Biochemist: The target is a RapZ C-terminal domain-containing protein from Katanobacteria: MKKVHIHTFGGAIAGNKAPPSPTSRPWDLCLNVMHLKDPHDSGLKPETQKIFLGLNVEAVEFISSFADFTVRGVLEEFDEAAVAINCWCGWARSVSLAEILASYWRESGLEVDVVHLHHDVKPPHMYESELIGD

The starting nanobody, numbered sequentially along its chain, is: QVQLVESGGGLVQAGGSLRLSCAASGFTLSLSVLHWYRQAPGKEREWVAAILLSSGPTHYADSVKGRFTISRDNAKNTVYLQMNSLKPEDTAVYYCNVMRLRVDKGFEHYWGQGTQVTVSS

Predicted structure:
């Protein structure tokens, strides 16, 4: 069975370096989505995901098509693929994209494991007002 | 209305060739990834090949690599699968599939109706 791992993280916490890959190989794809428009809410909520998509239509379609193509190439050579996605906090944008991609890949018959490393972690230098989406 | 329509299937002897078409209507194939899948009776759907439509690179399943080739005709909004050196194991219904972004629903798979390929020994 072919499997995809998606881990999200916050650049504010991890210094823009992806944490170690969950496979025996380096990350197959690292997506930094920090420059996409922020929906300012948890990316675990379906409504946030919808807002994120509406804010970033062309960019998300391009990034996701590239990710899907890349993952299929990897799965031809290996039984697993690993994708890291980060935004600044690891809360909204990267989480939204990961959940949307996971749903899509599961519908294609792939097993998908999603880990949000920093969804519940406050970045060390962010003020509370920035976290509420000022 | 968004549609994908496969055509070009048929009966062919082993060693023969067929060219399948996937014609898109209701949208332009330009920024998505297009996949070919196949499904033999009583088996799970199998991924066959992909093309990244923005720039043209391709990937193929090991079982078809060197025998199958994807190409596209932008003027006709159509992607082709050239299948050479066909084997009885290639017998299946062949589907094209695109990912489309739905702002209200996320990414969705769009499938055609399929075209039957039968390879006789």
């Amino acid at each position: 069975m072919k499997k995809v791992h998606i881990h999200t993280f916050g650049g504010a916490i991890a210094g823009n370096k992806a944490p170690p890959s969950p496979t025996s190989r380096p990350w197959d794809l690292c997506l930094n989505v920090m420059h996409l428009k922020d929906p300012h809410d948890s990316g675990l909520k379906p409504e946030t995901q919808k807002i994120f998509l509406g804010l970033n239509v062309e960019a998300v379609e391009f990034i996701s098509s590239f990710a899907d193509f890349t993952v299929r190439g990897v799965l031809e050579e290996f039984d697993e693929a690993a994708v890291a996605i980060n935004c600044w906090c690891g809360w909204a944008r990267s989480v939204s994209l990961a959940e949307i991609l996971a749903s899509y890949w599961r519908e294609s018959g792939l097993e998908v494991d999603v880990v949000h490393l920093h969804h519940d972690v406050k970045p060390p230098h962010m003020y509370e007002s920035e976290l509420i989406g000022d | 209305q968004v549609q994908l329509v496969e055509s070009g299937g048929g009966l062919v002897q082993a060693g023969g060739s067929l060219r399948l078409s996937c014609a898109a209507s209701g949208f332009t194939l330009s920024l998505s990834v297009l996949h070919w899948y196949r499904q033999a009776p009583g088996k799970e759907r199998e991924w066959v090949a992909a093309i990244l439509l923005s720039s043209g690179p391709t990937h193929y399943a090991d079982s078809v690599k060197g025998r199958f080739t994807i190409s596209r005709d932008n003027a006709k909004n159509t992607v082709y699968l050239q299948m050479n050196s066909l084997k009885p194991e290639d017998t299946a219904v062949y589907y094209c599939n695109v990912m489309r972004l739905r702002v209200d629903k996320g990414f969705e798979h769009y499938w055609g109706q399929g075209t039957q390929v039968t390879v006789s020994s």

Structural biologist: Every structure and binding outcome here comes from computation rather than measurement.

Biochemist: True or false: A50G would boost the nanobody's predicted affinity.

Structural biologist: False; predicted affinity goes down. A50 in CDR2 rests against target F69, which glycine hardly reaches. Its methyl group probably provides useful packing, so the starting design remains our baseline.

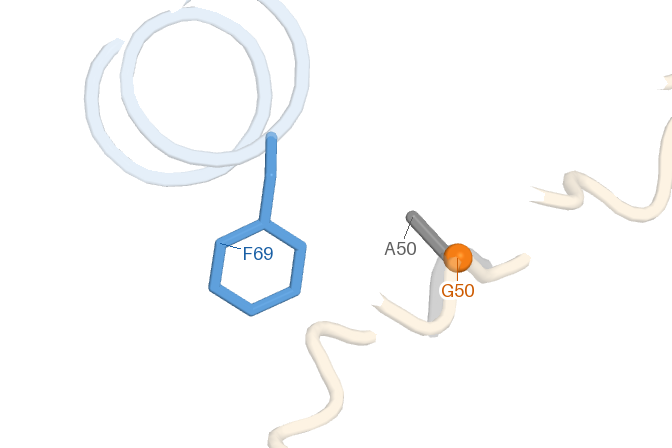
A50G beside target F69, with the old side chain gray, the new one orange and target residues blue. Each close-up shows one of several predicted models, with close polar atoms joined by dashes; a bond that most other predictions lack is treated as absent in the text.

Biochemist: In what direction, if any, would E108R move binding?

Structural biologist: Upward, in the prediction. This CDR3 glutamate only grazes target Y104, and arginine finds no consistent partner, so direct contacts don't explain the gain. A positive charge may suit the acidic residues on this face of the target. E108R joins the baseline.

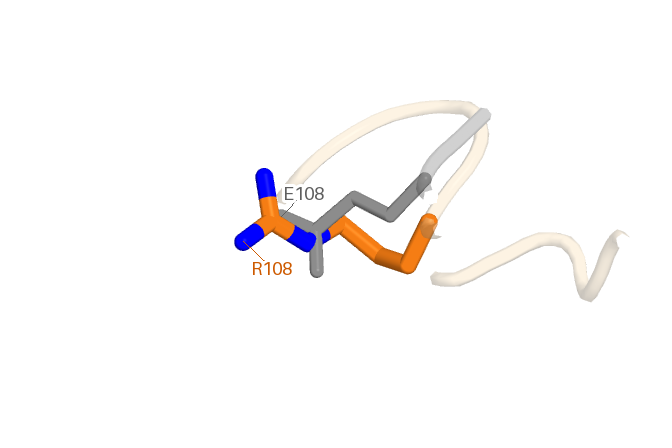
E108R, with no target residue close enough to draw.

Biochemist: Categorise P57E: affinity-enhancing, affinity-reducing or affinity-neutral.

Structural biologist: Strongly affinity-reducing, as modelled. Both side chains lie against target F69 from CDR2, but a carboxylate is probably a poor neighbour for that nonpolar ring. Elsewhere, packing against target V60, D68 and E76 is lost, although binder H59 gains a hydrogen bond to E76. Proline stays.

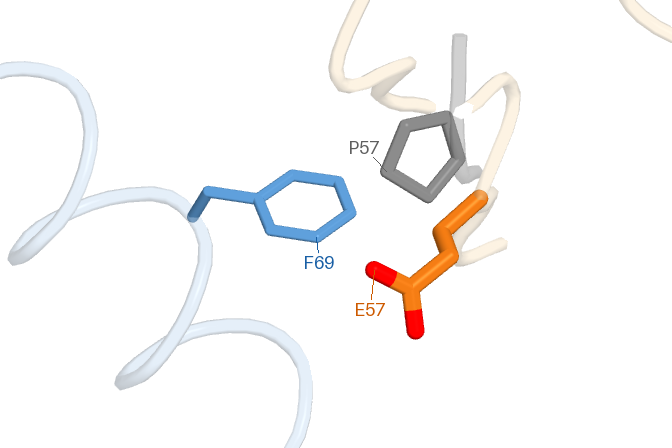
P57E beside target F69.

Biochemist: True or false: F107Y would strengthen predicted binding.

Structural biologist: False; computed affinity falls. F107 in CDR3 nestles among target V60, S64, I100, L101 and Y104, whereas tyrosine keeps only Y104. The added hydroxyl seems ill suited to that largely hydrophobic pocket, and the baseline is unchanged.

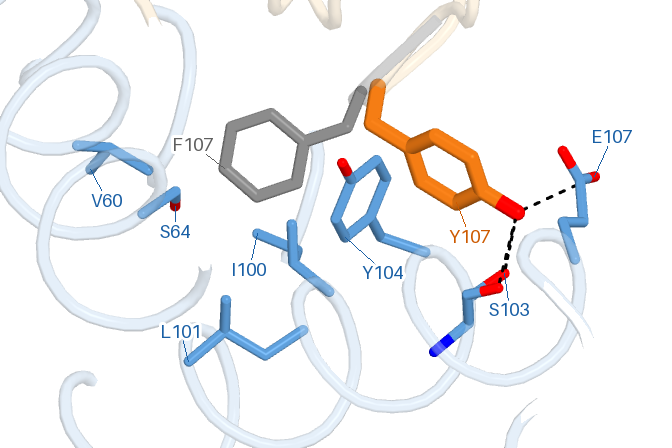
F107Y with target V60, S64, I100, L101 and Y104.

Biochemist: Which way, if any, would S32T move binding?

Structural biologist: Neither; predicted binding stays about level. Serine and threonine both just brush target S65 from CDR1, so the extra methyl apparently adds little. The baseline keeps serine.

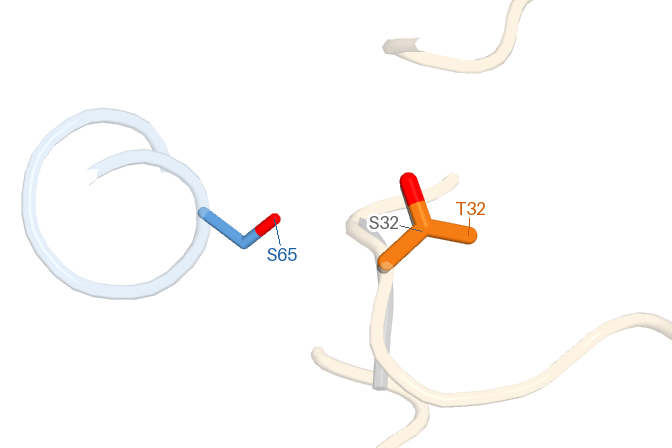
S32T beside target S65.

Biochemist: How would you categorise L101I+D104E?

Structural biologist: Affinity-enhancing, by prediction. In CDR3, isoleucine keeps leucine's contacts with target L53, V57 and E61 and adds V60. The longer glutamate forms a salt bridge with target K50, which aspartate scarcely reaches. Binder F107 also picks up target L97. Either mutation could be responsible, and both enter the baseline.

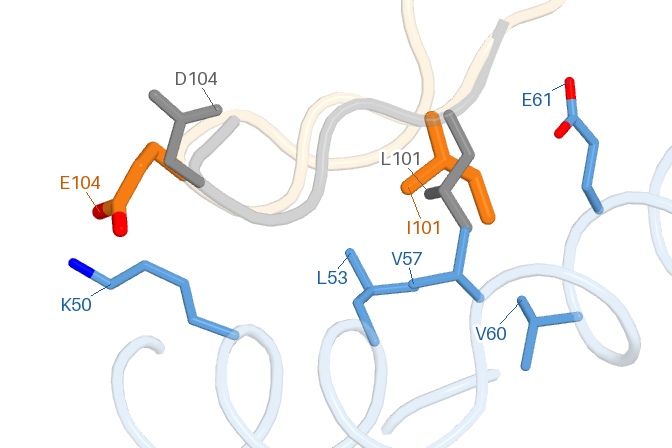
L101I+D104E with target K50, L53, V57, V60 and E61.

Biochemist: True or false: R100Y+I101V+G106R+R108Y would raise predicted affinity.

Structural biologist: False; it is predicted to drop sharply. In this baseline, CDR3's R100 and R108 form salt bridges with target E61 and E107, respectively, and neither tyrosine holds a contact. The smaller valine loses target V57 and V60, while arginine at 106, like glycine, only skims the surface. Lost charge pairing and packing are plausible causes, but their shares can't be separated. None is kept.

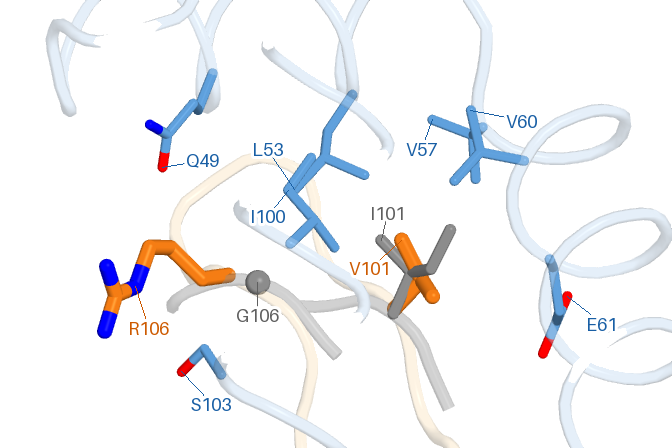
I101V+G106R with target Q49, L53, V57, V60 and E61.

Biochemist: In what direction, if any, would L52N shift binding?

Structural biologist: Steeply downward, in the model. L52 in CDR2 covers target S65, F66 and F69, while asparagine retains only F69. A polar amide is probably a poor substitute for leucine against this aromatic patch. Contacts also rearrange around target E76. Leucine stays.

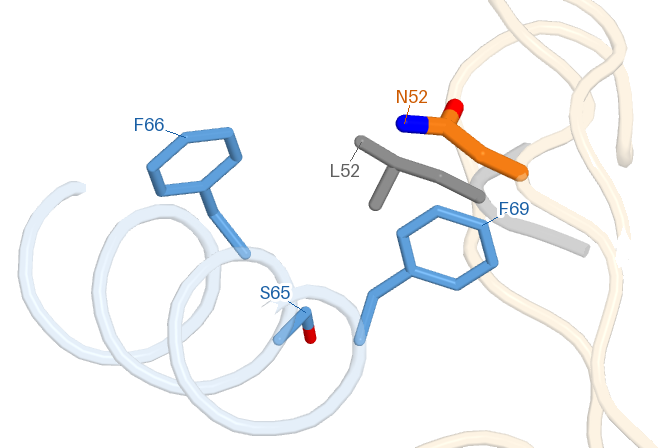
L52N with target S65, F66 and F69.

Biochemist: Is L52Y+I101K+V103Y+H109F enhancing, reducing or neutral?

Structural biologist: Strongly reducing, for predicted affinity. In the baseline, L52 meets the target's aromatic patch, I101 and V103 lie along target residues L53 to E61, and H109 hydrogen-bonds to the backbone of target Y104. The variant can't be placed reliably on the target, so there are no new contacts to interpret and no single mutation to blame. The baseline stands.

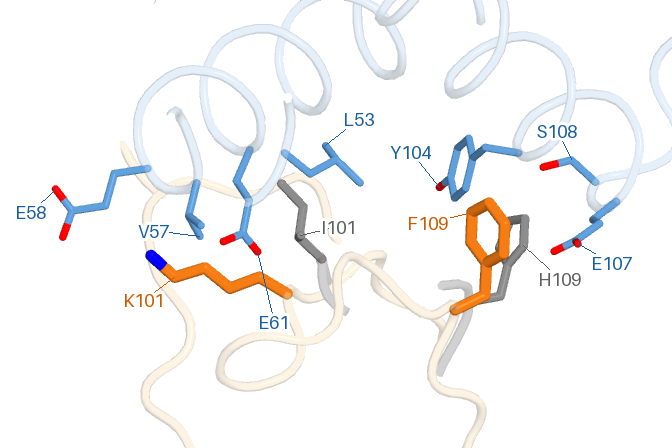
H109F+I101K with the variant laid onto the baseline pose, showing target L53, V57, E61, Y104 and E107.

Biochemist: True or false: R100K would improve predicted binding.

Structural biologist: False; modelled affinity goes down. Lysine preserves this CDR3 position's salt bridge with target E61 and also packs against it. Target E76 trades its backbone hydrogen bond with binder D62 for one with Y60 and gains a salt bridge with binder K65. These contacts don't explain the decline. Arginine stays.

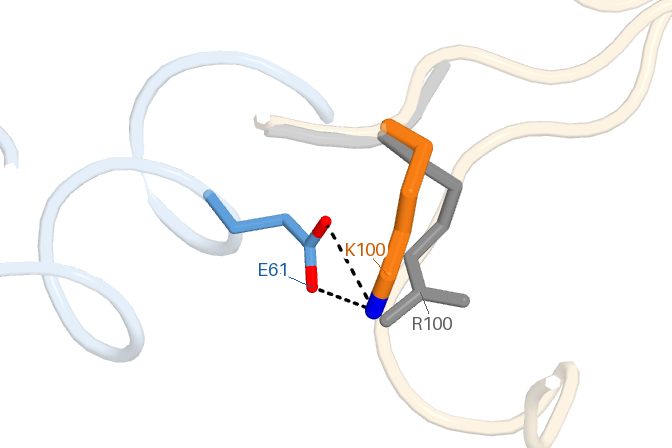
R100K beside target E61.

Biochemist: Where would S54R+R100K+E104T+F107E take binding?

Structural biologist: Far downward, as computed, and the nanobody shifts position. Glutamate at 107 gives up all of phenylalanine's packing, threonine loses the salt bridge to target K50, and lysine hardly reaches target E61. In CDR2, S54R loses a faint contact with target F62. Putting a charge in place of the pocket-filling ring is a likely contributor, though it isn't tested alone. None carries forward.

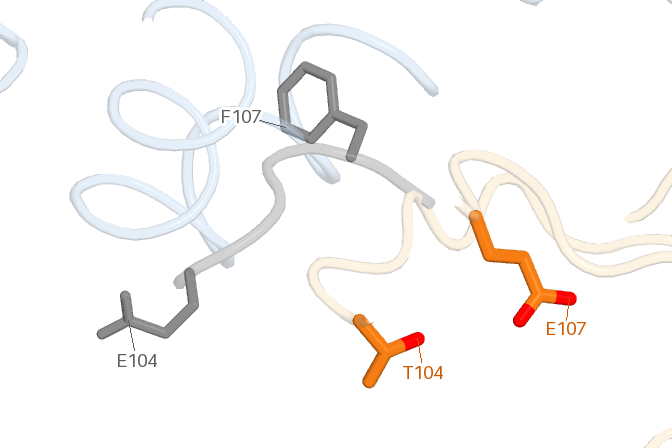
F107E+E104T with the old binder laid onto the new pose and no target residue close enough to draw.

Biochemist: Which category fits P57G?

Structural biologist: Roughly affinity-neutral, in the prediction. Glycine loses most of proline's contact with target F69, and binder A50 also leaves that ring, while binder F107 gains target L53. This suggests that P57E suffers from adding glutamate more than from removing proline. The baseline is unchanged.

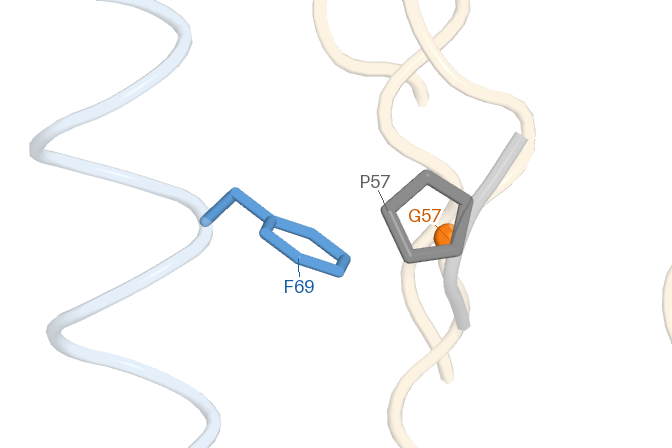
P57G beside target F69.

Biochemist: True or false: P57G+G106L+F107Y+H109L would boost predicted affinity.

Structural biologist: True; predicted affinity goes up, and all four enter the baseline. Where G106 makes only glancing contact, leucine packs against target Q49, K50, L53 and I100. Y107 gives up most of the pocket but lies against target S103 and Y104, hydrogen-bonding to both backbones and to the side chains of target S103 and E107. L109 keeps packing against target Y104 and E107, losing histidine's hydrogen bond and its contact with target S108. G57 again just grazes target F69.

F107Y alone lowers predicted affinity in an earlier baseline, so context seems to matter. Perhaps L106 supplies hydrophobic packing while tyrosine takes on a polar role, but no variant isolates that effect.

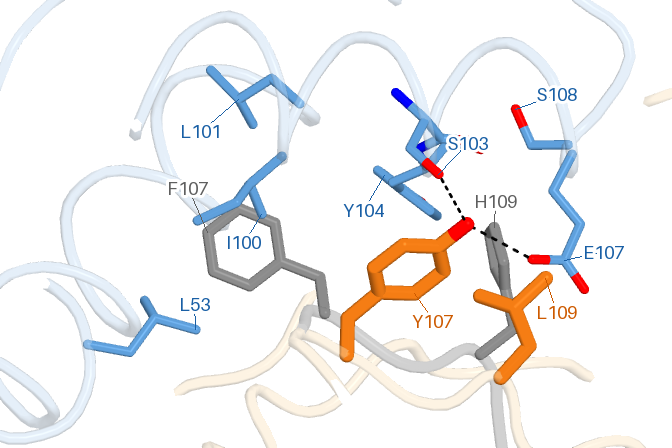
F107Y+H109L with target I100, S103, Y104, E107 and S108.

Biochemist: In what direction, if any, would L52I+G57N+R100Y+R102S move binding?

Structural biologist: Sharply downward, by prediction. The baseline's L52 packs against target F69 and its R100 pairs with target E61, while its G57 and R102 only brush target F69 and L53. No dependable binding arrangement emerges for the variant, so its contacts can't explain the result. The baseline holds.

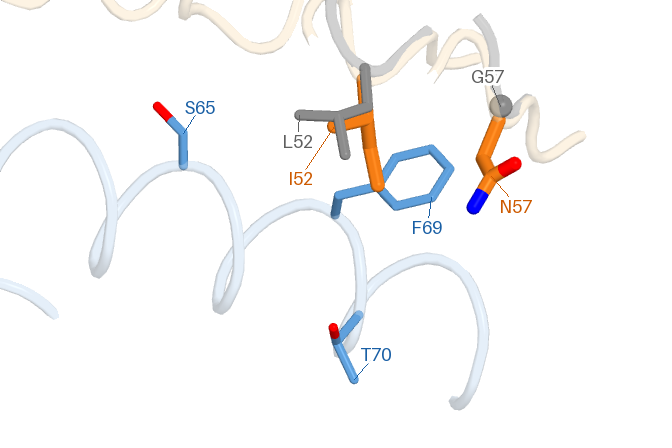
L52I+G57N with the variant laid onto the baseline pose, showing target S65, F69 and T70.

Biochemist: Categorise Y107K: enhancing, reducing or neutral.

Structural biologist: Strongly affinity-reducing, as modelled. Lysine still touches target S103 but loses tyrosine's hydrogen bonds and its packing against target Y104. The salt bridge between binder R100 and target E61 disappears too. A flexible, charged chain apparently can't replace the rigid ring and its hydroxyl. Tyrosine stays.

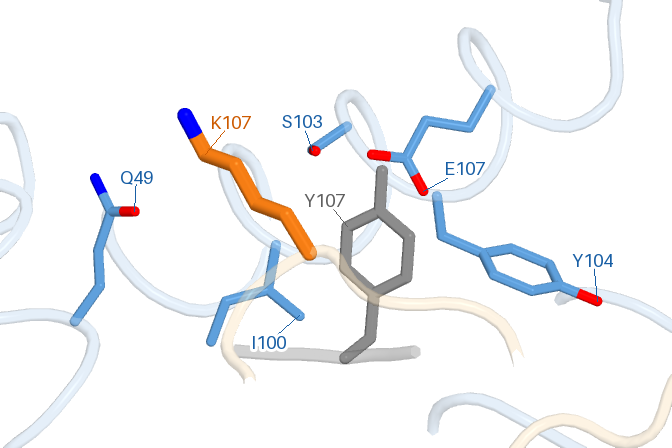
Y107K with target Q49, I100, S103, Y104 and E107.

Biochemist: Which design comes out best overall?

Structural biologist: The one carrying P57G+L101I+D104E+G106L+F107Y+E108R+H109L. It is predicted to bind far better than the start, with a confidently modelled interface. Its sequence is: QVQLVESGGGLVQAGGSLRLSCAASGFTLSLSVLHWYRQAPGKEREWVAAILLSSGGTHYADSVKGRFTISRDNAKNTVYLQMNSLKPEDTAVYYCNVMRIRVEKLYRLYWGQGTQVTVSS

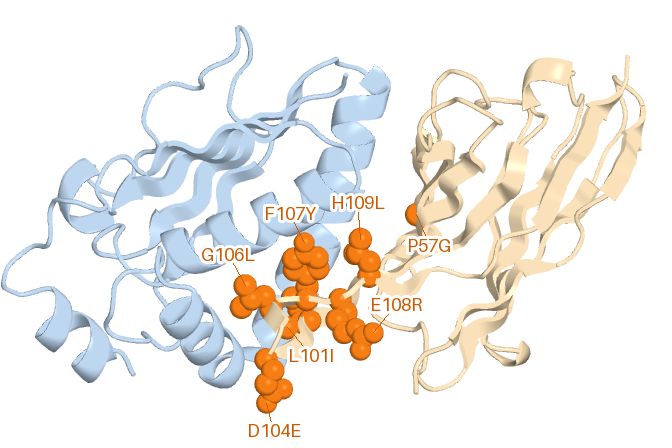
The final complex, with the target pale blue, the binder pale orange and side chains that differ from the start as orange spheres.

Biochemist: What does this target want from a binder?

Structural biologist: The predictions favor a CDR3 that lays nonpolar side chains along the target's helices: binder I101, V103 and L106 around target L53, and binder M99 and L109 against target Y104. Binder position 107 does best with an aromatic ring, either phenylalanine in the hydrophobic pocket or, alongside its companion mutations, tyrosine bonding to target S103 and E107.

They also favor arginine at binder position 100, facing target E61, even over lysine, and arginine over glutamate at 108. Binder E104 can pair with target K50, although neither it nor R108 is among the final design's main contacts.

Outside CDR3, binder V33, L52 and H59 cover target F69, with leucine preferred at 52. Binder H35, Y37 and K65 supply polar partners for target D68, R72 and E76, though no variant tests them. The predictions argue against asparagine at binder 52, glutamate at 57, trimming A50 to glycine, and a charged side chain at 107.